Engineer: The target is a DUF2507 domain-containing protein from Ammoniphilus, possibly just one domain of it, and the binder is a 64-residue minibinder.

Target: MRQSFAVSSLFKERILLPPESVSNSSLGYLFFREKLLELVLGDSETHILYWVGKELGNSLDILVTEEIEDIFLQLDLGQVHITQQTANLVKYRISHHRFNLLPPSRLEKTCYLEAGFIAGAFEKVTSYYCAAHVTLQENKDQVDVLIEVAIDRAKNLAT

Starting design: MKKKRVYYEIRLTWRNNGFEFTLTVRVEAPDPEKAKAYAKSEAEHVNGGDPGITVTVEEKVEDE

Modelled complex:
């Protein structure tokens, strides 16, 4: 006879897992971002997620980087704010109620998918090599994800 | 005459829990040297690189 497991047992090691108030979409997000990706990708998670994200971003039908804010809203990836913008650097602050549901260490790693996605979109729009980096901004009531995108105008991808 | 499209497949191979995994990523680049330089830059960018990921590049040609 095969043993059965409750869904909640997948998160037993997590003391902060919310009770019955966590929506089904939030549980699906946690299942993939906290458990499944770490289990499959192991120590390579950050790098692999970034590569996958960049391929997705390079494949976007996108004309201007300002579309990223609406794309994130449509995909429920978070609300995006530009906090700094220069010719070679764009800094984003991303907020979402789900970010409080992940341990900060997991949030930082798993959001390299979003970092790659944004960097890939930037490469599509600018034709220059772009790279992104994730940090967190932890406040008393919430955690925001900070994504810094560097545009290397010395590395033209089309030529 | 049909146009030909050249692209590059970057193959990422890594190991986890006793299994070997492969991910293939597509990159459009003007030549294989640019594709390899791109792959090298990406491997070096995220957290100083990951020596556990093997990266190879292969040229592909398809009809448009």
């Amino acid at each position: 006879m095969r043993q059965s497991f409750a869904v909640s047992s997948l998160f037993k090691e997590r003391i902060l897992l919310p009770p019955e108030s966590v929506s089904n979409s939030s549980l699906g997000y946690l299942f993939f971002r906290e458990k499944l990706l770490e289990l499959v990708l192991g120590d390579s998670e950050t790098h692999i997620l970034y590569w996958v994200g960049k391929e997705l971003g390079n494949s976007l039908d996108i004309l201007v980087t300002e579309e990223i804010e609406d794309i994130f809203l449509q995909l429920d990836l978070g609300q995006v704010h530009i906090t700094q913008q220069t010719a070679n650097l764009v800094k984003y602050r991303i907020s979402h109620h789900r970010f409080n549901l992940l341990p900060p260490s997991r949030l930082e790693k798993t959001c390299y998918l979003e970092a790659g996605f944004i960097a890939g979109a930037f490469e599509k729009v600018t034709s220059y090599y772009c790279a992104a980096h994730v940090t967190l901004q932890e406040n008393k009531d919430q955690v925001d994800v900070l994504i810094e995108v560097a545009i290397d105008r010395a590395k033209n991808l089309a030529t | 005459m049909k146009k030909k499209r050249v692209y590059y497949e970057i193959r990422l191979t890594w190991r986890n829990n006793g299994f070997e995994f492969t991910l293939t990523v597509r990159v459009e680049a003007p030549d294989p040297e640019k594709a390899k330089a791109y792959a090298k830059s990406e491997a070096e960018h995220v957290n100083g690189g990951d020596p556990g990921i093997t990266v190879t590049v292969e040229e592909k040609v398809e009809d448009e």

How does the binder sit?

Analyst: The prediction cannot place it on the target with any certainty. All structures and outcomes here come from computed models of the complex, not from measurement.

Engineer: What does A43Q do, in the binder's helix?

Analyst: It is far superior by the score and becomes the running best. The binder now has a defined position, with Q43 brushing the target's H47 and W51. Such light contact hardly explains so large a gain.

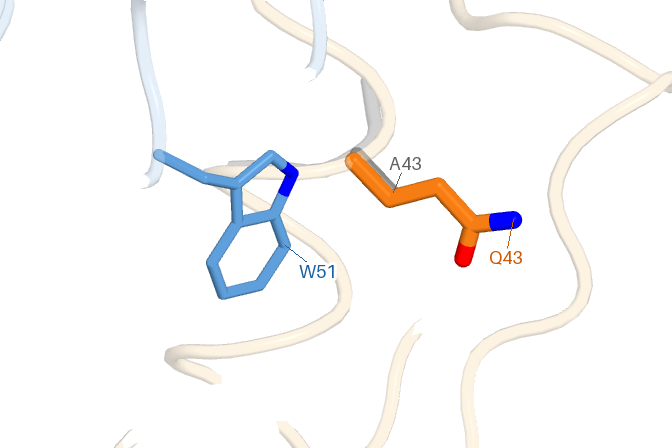
A43Q beside the target's W51, with the old side chain gray, the new one orange and target residues blue. In every panel, a dashed line is a polar contact in that particular model; the description keeps to bonds found in a majority of the models.

Engineer: And I53F, in a binder loop?

Analyst: That is computed to be strongly unfavorable, and is dropped. I53 rests against the target's S44, H47 and I48, whereas the mutant cannot be placed reliably. A rigid ring may not fit where the smaller, branched side chain does.

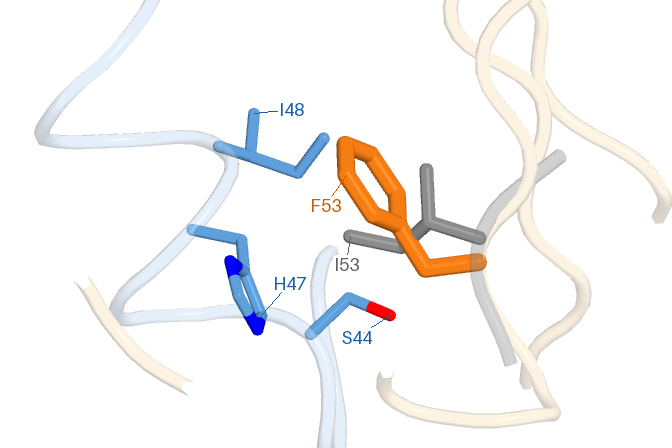
I53F with the target's S44, H47 and I48.

Engineer: What about V46Q, in the loop after the helix?

Analyst: The score is essentially unchanged, so valine stays. It packs against the target's T46, H47, Y50 and Y112, and its backbone hydrogen-bonds to H47. Glutamine loses T46 and Y112 but adds a hydrogen bond to the H47 backbone, which may compensate.

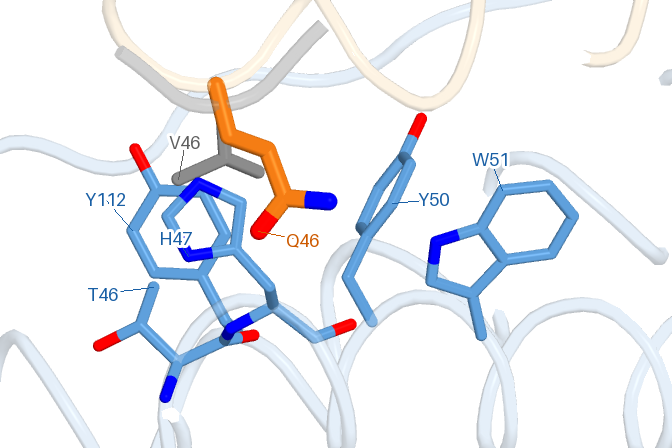
V46Q among the target's T46, H47, Y50, W51 and Y112.

Engineer: How does N16Q fare, on the first strand?

Analyst: It comes out level and is not kept. Asparagine hydrogen-bonds to the backbone of the target's L39 and V40. The longer glutamine keeps the L39 bond and leans on V40 and L41, apparently an even trade.

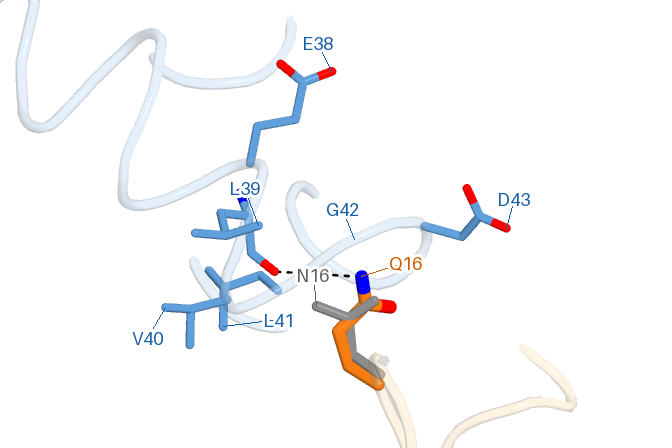
N16Q along the target's stretch from E38 to D43.

Engineer: What happens with S41R, in the helix?

Analyst: The mutation is computed to be favorable and joins A43Q in the running best. Serine only contacts the target's Y129. Arginine keeps that contact and reaches the target's D152 to form a salt bridge, a plausible source of the gain.

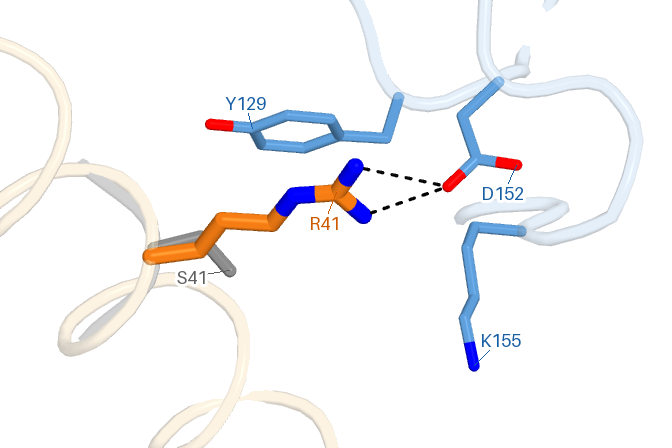
S41R with the target's Y129, D152 and K155.

Engineer: And L23V, on the second strand?

Analyst: By the score it is far inferior, so leucine remains. L23 touches the target's V52, while the shorter valine makes no lasting contact. The binder's V46 also loses its hold on the target's H47 backbone bond and Y112, so the harm may come from a wider shift.

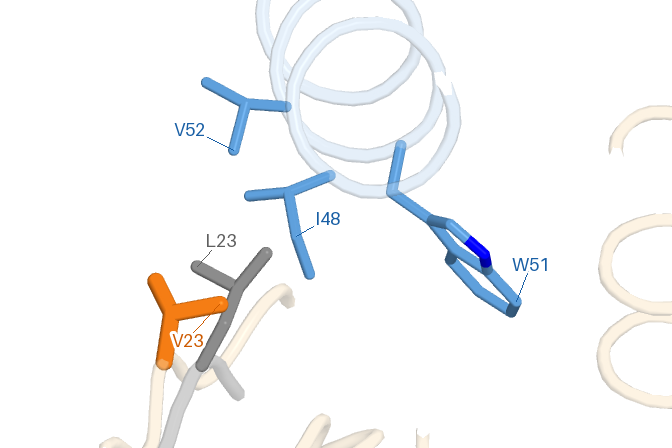
L23V near the target's I48, W51 and V52.

Engineer: What comes of I10F/R41I/V46Y together?

Analyst: The set is computed to be strongly unfavorable and is discarded. On the first strand, F10 meets the target's W51 as isoleucine does. I41 touches the target's Y129 and K155 but cannot form the D152 salt bridge. Y46 keeps the backbone bond to H47, yet packs against only Y50. The blame cannot be assigned to any one mutation.

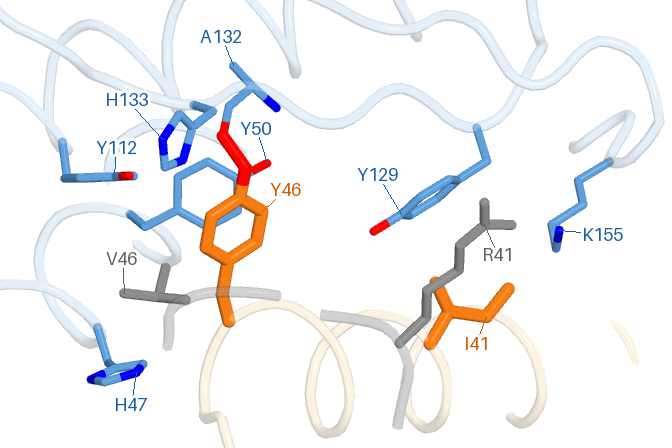
V46Y and R41I with target residues including H47, Y50, Y112, Y129 and K155.

Engineer: What about V46A alone?

Analyst: It is far inferior by the score, and valine is retained. Alanine merely grazes the target's H47, giving up valine's packing and backbone bond, and the binder's R41 loses its salt bridge. Since glutamine is tolerated, the position seems to need more bulk than a methyl group.

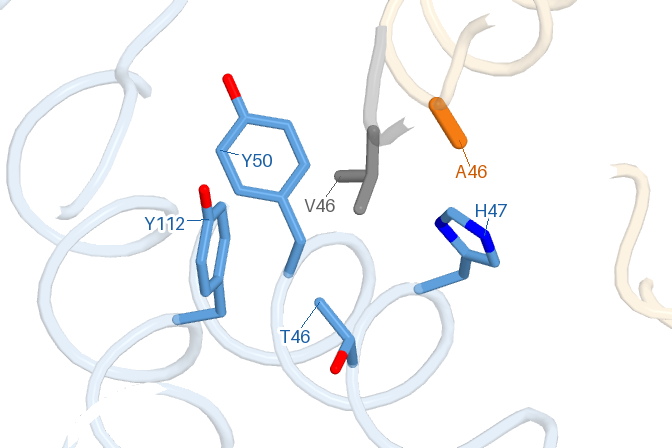
V46A with the target's T46, H47, Y50 and Y112.

Engineer: How does E42G/Q43E/D50N do?

Analyst: It is computed to be highly unfavorable and is set aside. The binder no longer has a dependable placement. In the running best, E42 packs against the target's W51, K54 and Y129, forming a salt bridge with K54 and a hydrogen bond with Y129. Glycine can do none of that and tends to weaken helices. But Q43E also puts a charge near the target's W51, and D50N alters a loop residue bonded to the target's S44, so the cause is unresolved.

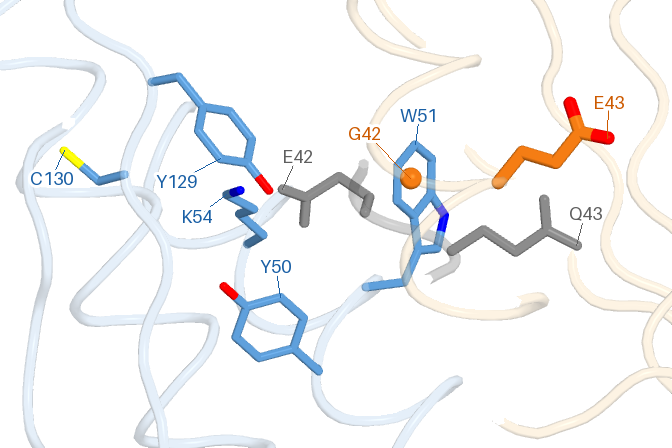
E42G and Q43E with the target's Y50, W51, K54, Y129 and C130.

Engineer: And R5K/V6T/E42D?

Analyst: This mutant is superior by the score, and all three mutations enter the running best. Near the binder's N-terminus, K5 skims the target's K124, while T6, like the valine before it, has no stable contact. D42 keeps the packing, salt bridge and hydrogen bond of glutamate, but is no longer close to the target's negatively charged E123. Less repulsion could explain the gain, though E42D is not tested alone. The binder's L12 and F21 also gain contacts with the target's I48 and V40, respectively, while L23 leaves V52, so that contact is evidently dispensable.

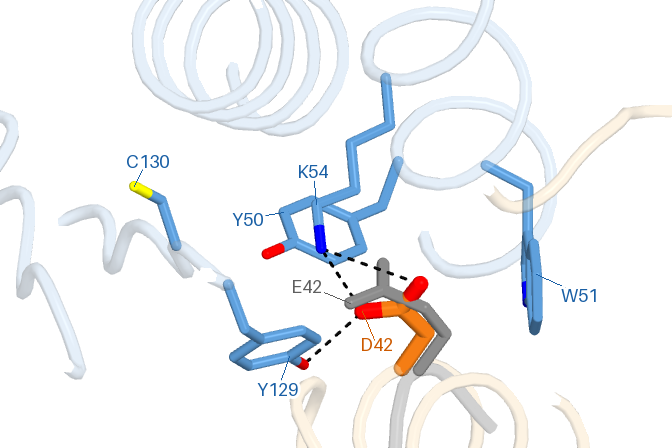
E42D with the target's Y50, W51, K54, Y129 and C130.

Engineer: What does W14M do, on the first strand?

Analyst: The computed effect is strongly unfavorable, so tryptophan stays. Its broad ring covers the target's L41, S44 and I48, while methionine only just reaches S44. The new L12 and F21 contacts vanish too, suggesting that the ring helps seat the whole sheet.

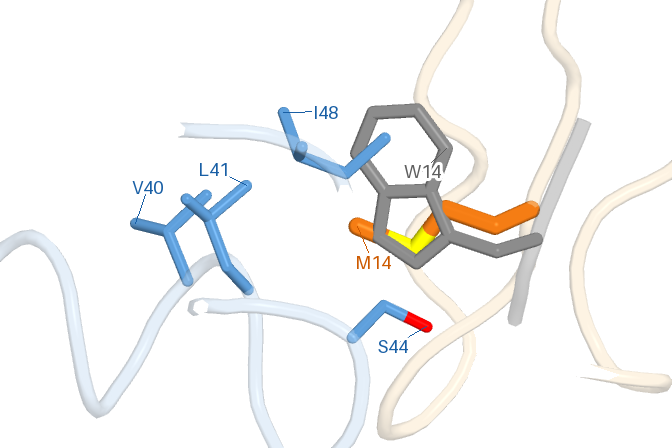
W14M with the target's V40, L41, S44 and I48.

Engineer: What about E28L/A39I/Q43V?

Analyst: It is inferior by the score and is not adopted. On the second strand, L28 keeps glutamate's contact with the target's L157 and adds N58. In the helix, I39 and V43 both press more fully on the target's W51, and V43 gains a backbone bond to H47. However, the binder's I10 and V25 come off W51. The helix may be displacing the sheet there, though no single mutation can be blamed.

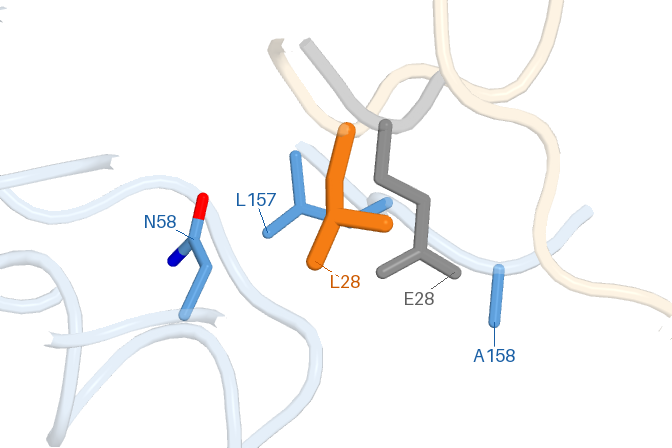
E28L with the target's N58, L157 and A158.

Engineer: And D50Q, in the loop?

Analyst: It makes no real difference to the score, and aspartate stays. Both residues lie against the target's H47. Glutamine swaps the hydrogen bond to the target's S44 for one to the D43 backbone, so a negative charge seems unnecessary here.

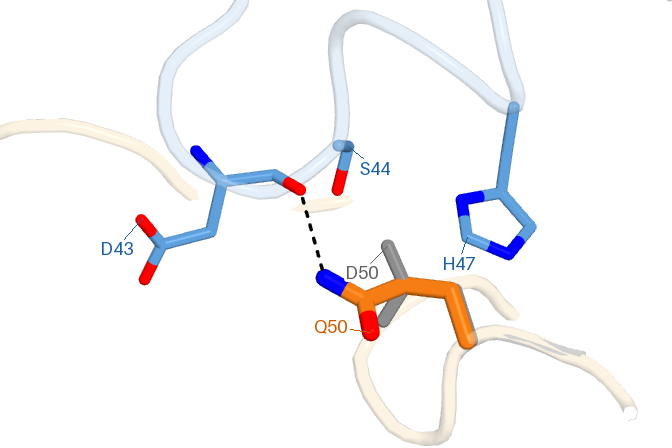
D50Q with the target's D43, S44 and H47.

Engineer: How does L12A fare, on the first strand?

Analyst: It is computed to be very unfavorable and is rejected. Leucine spans the target's I48 and W51, but alanine reaches only W51. The binder's L23 picks up I48, yet its V25 loses W51 and its G49 loses a backbone bond to H47. Shrinking this side chain probably unsettles the hydrophobic patch.

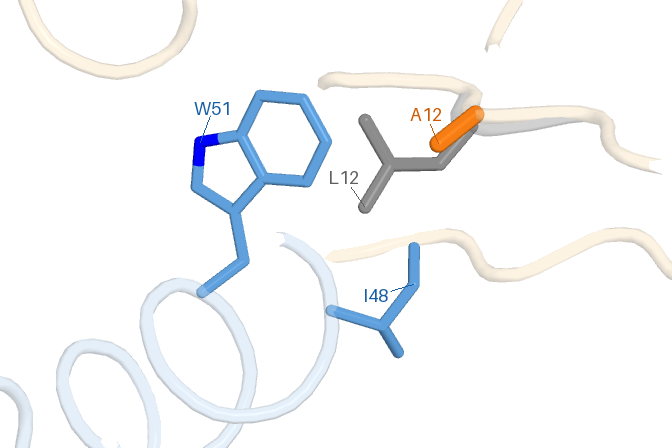
L12A with the target's I48 and W51.

Engineer: What does V46A do now that the running best includes R5K/V6T/E42D?

Analyst: Again it is far inferior by the score, and valine stays. Alanine manages to pack against the target's H47 and Y50, but loses T46 and Y112. The backbone bonds to H47 from both this position and the binder's G49 disappear, which again points to a need for bulk.

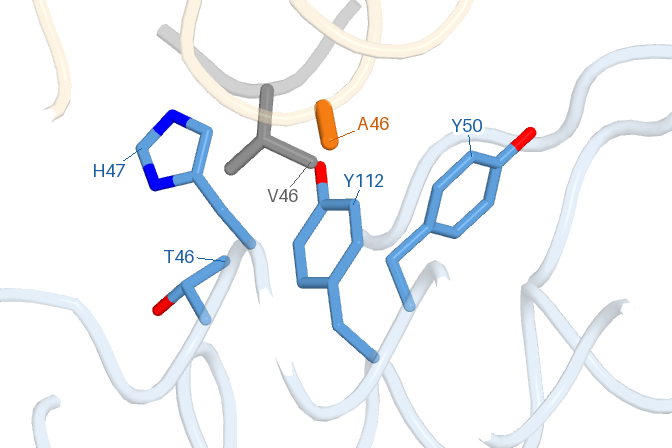
V46A with the target's T46, H47, Y50 and Y112.

Engineer: And H45A, in the helix?

Analyst: The computed effect is neutral, and histidine is kept. H45 packs against the target's Y50, A131 and A132 and hydrogen-bonds to the A132 backbone. Alanine retains only Y50, so those other contacts seem to contribute little.

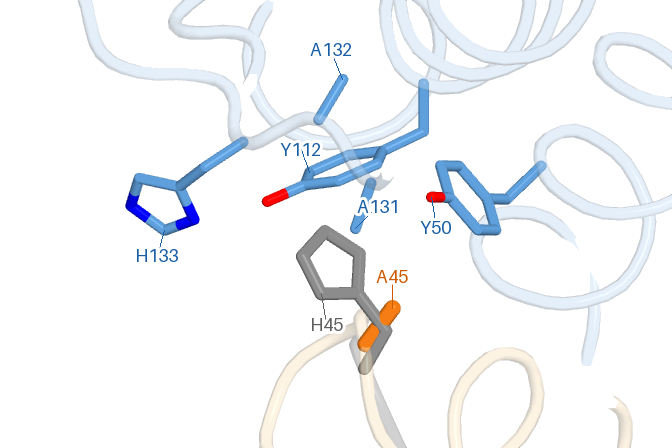
H45A with the target's Y50, Y112, A131, A132 and H133.

Engineer: Which design is best overall?

Analyst: It is R5K/V6T/S41R/E42D/A43Q, far superior to the start by the score and with a confidently predicted interface.

Final design: MKKKKTYYEIRLTWRNNGFEFTLTVRVEAPDPEKAKAYAKRDQEHVNGGDPGITVTVEEKVEDE

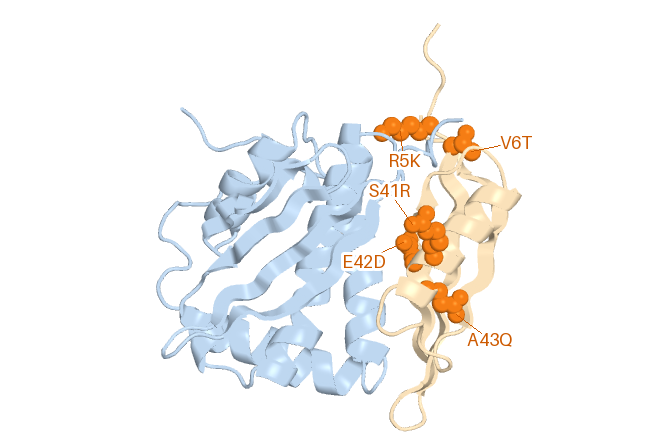
The whole final complex, with the target pale blue, the binder pale orange and side chains that differ from the start as orange spheres.

Engineer: So what does this target want from a binder?

Analyst: The predictions favor hydrophobic cover for the target's L41, I48 and W51, with a large ring at binder position 14 and leucine at 12. They also favor leucine at 23, isoleucine at 53, and a medium-sized side chain at 46, valine or glutamine, against the target's H47 and Y50.

In the binder's helix, they favor arginine at 41 facing the target's D152, and glutamine over alanine at 43. The best design also has aspartate at 42, pairing with the target's K54 while staying clear of E123, though its own contribution is inferred. Binder positions 16, 45 and 50 tolerate the substitutions tried.

The changes to avoid are shrinking binder residues 12, 14, 23 or 46 and putting phenylalanine at 53. Crowding the target's W51 with more hydrophobic bulk from the helix also looks unhelpful, although that evidence comes from a combined mutant.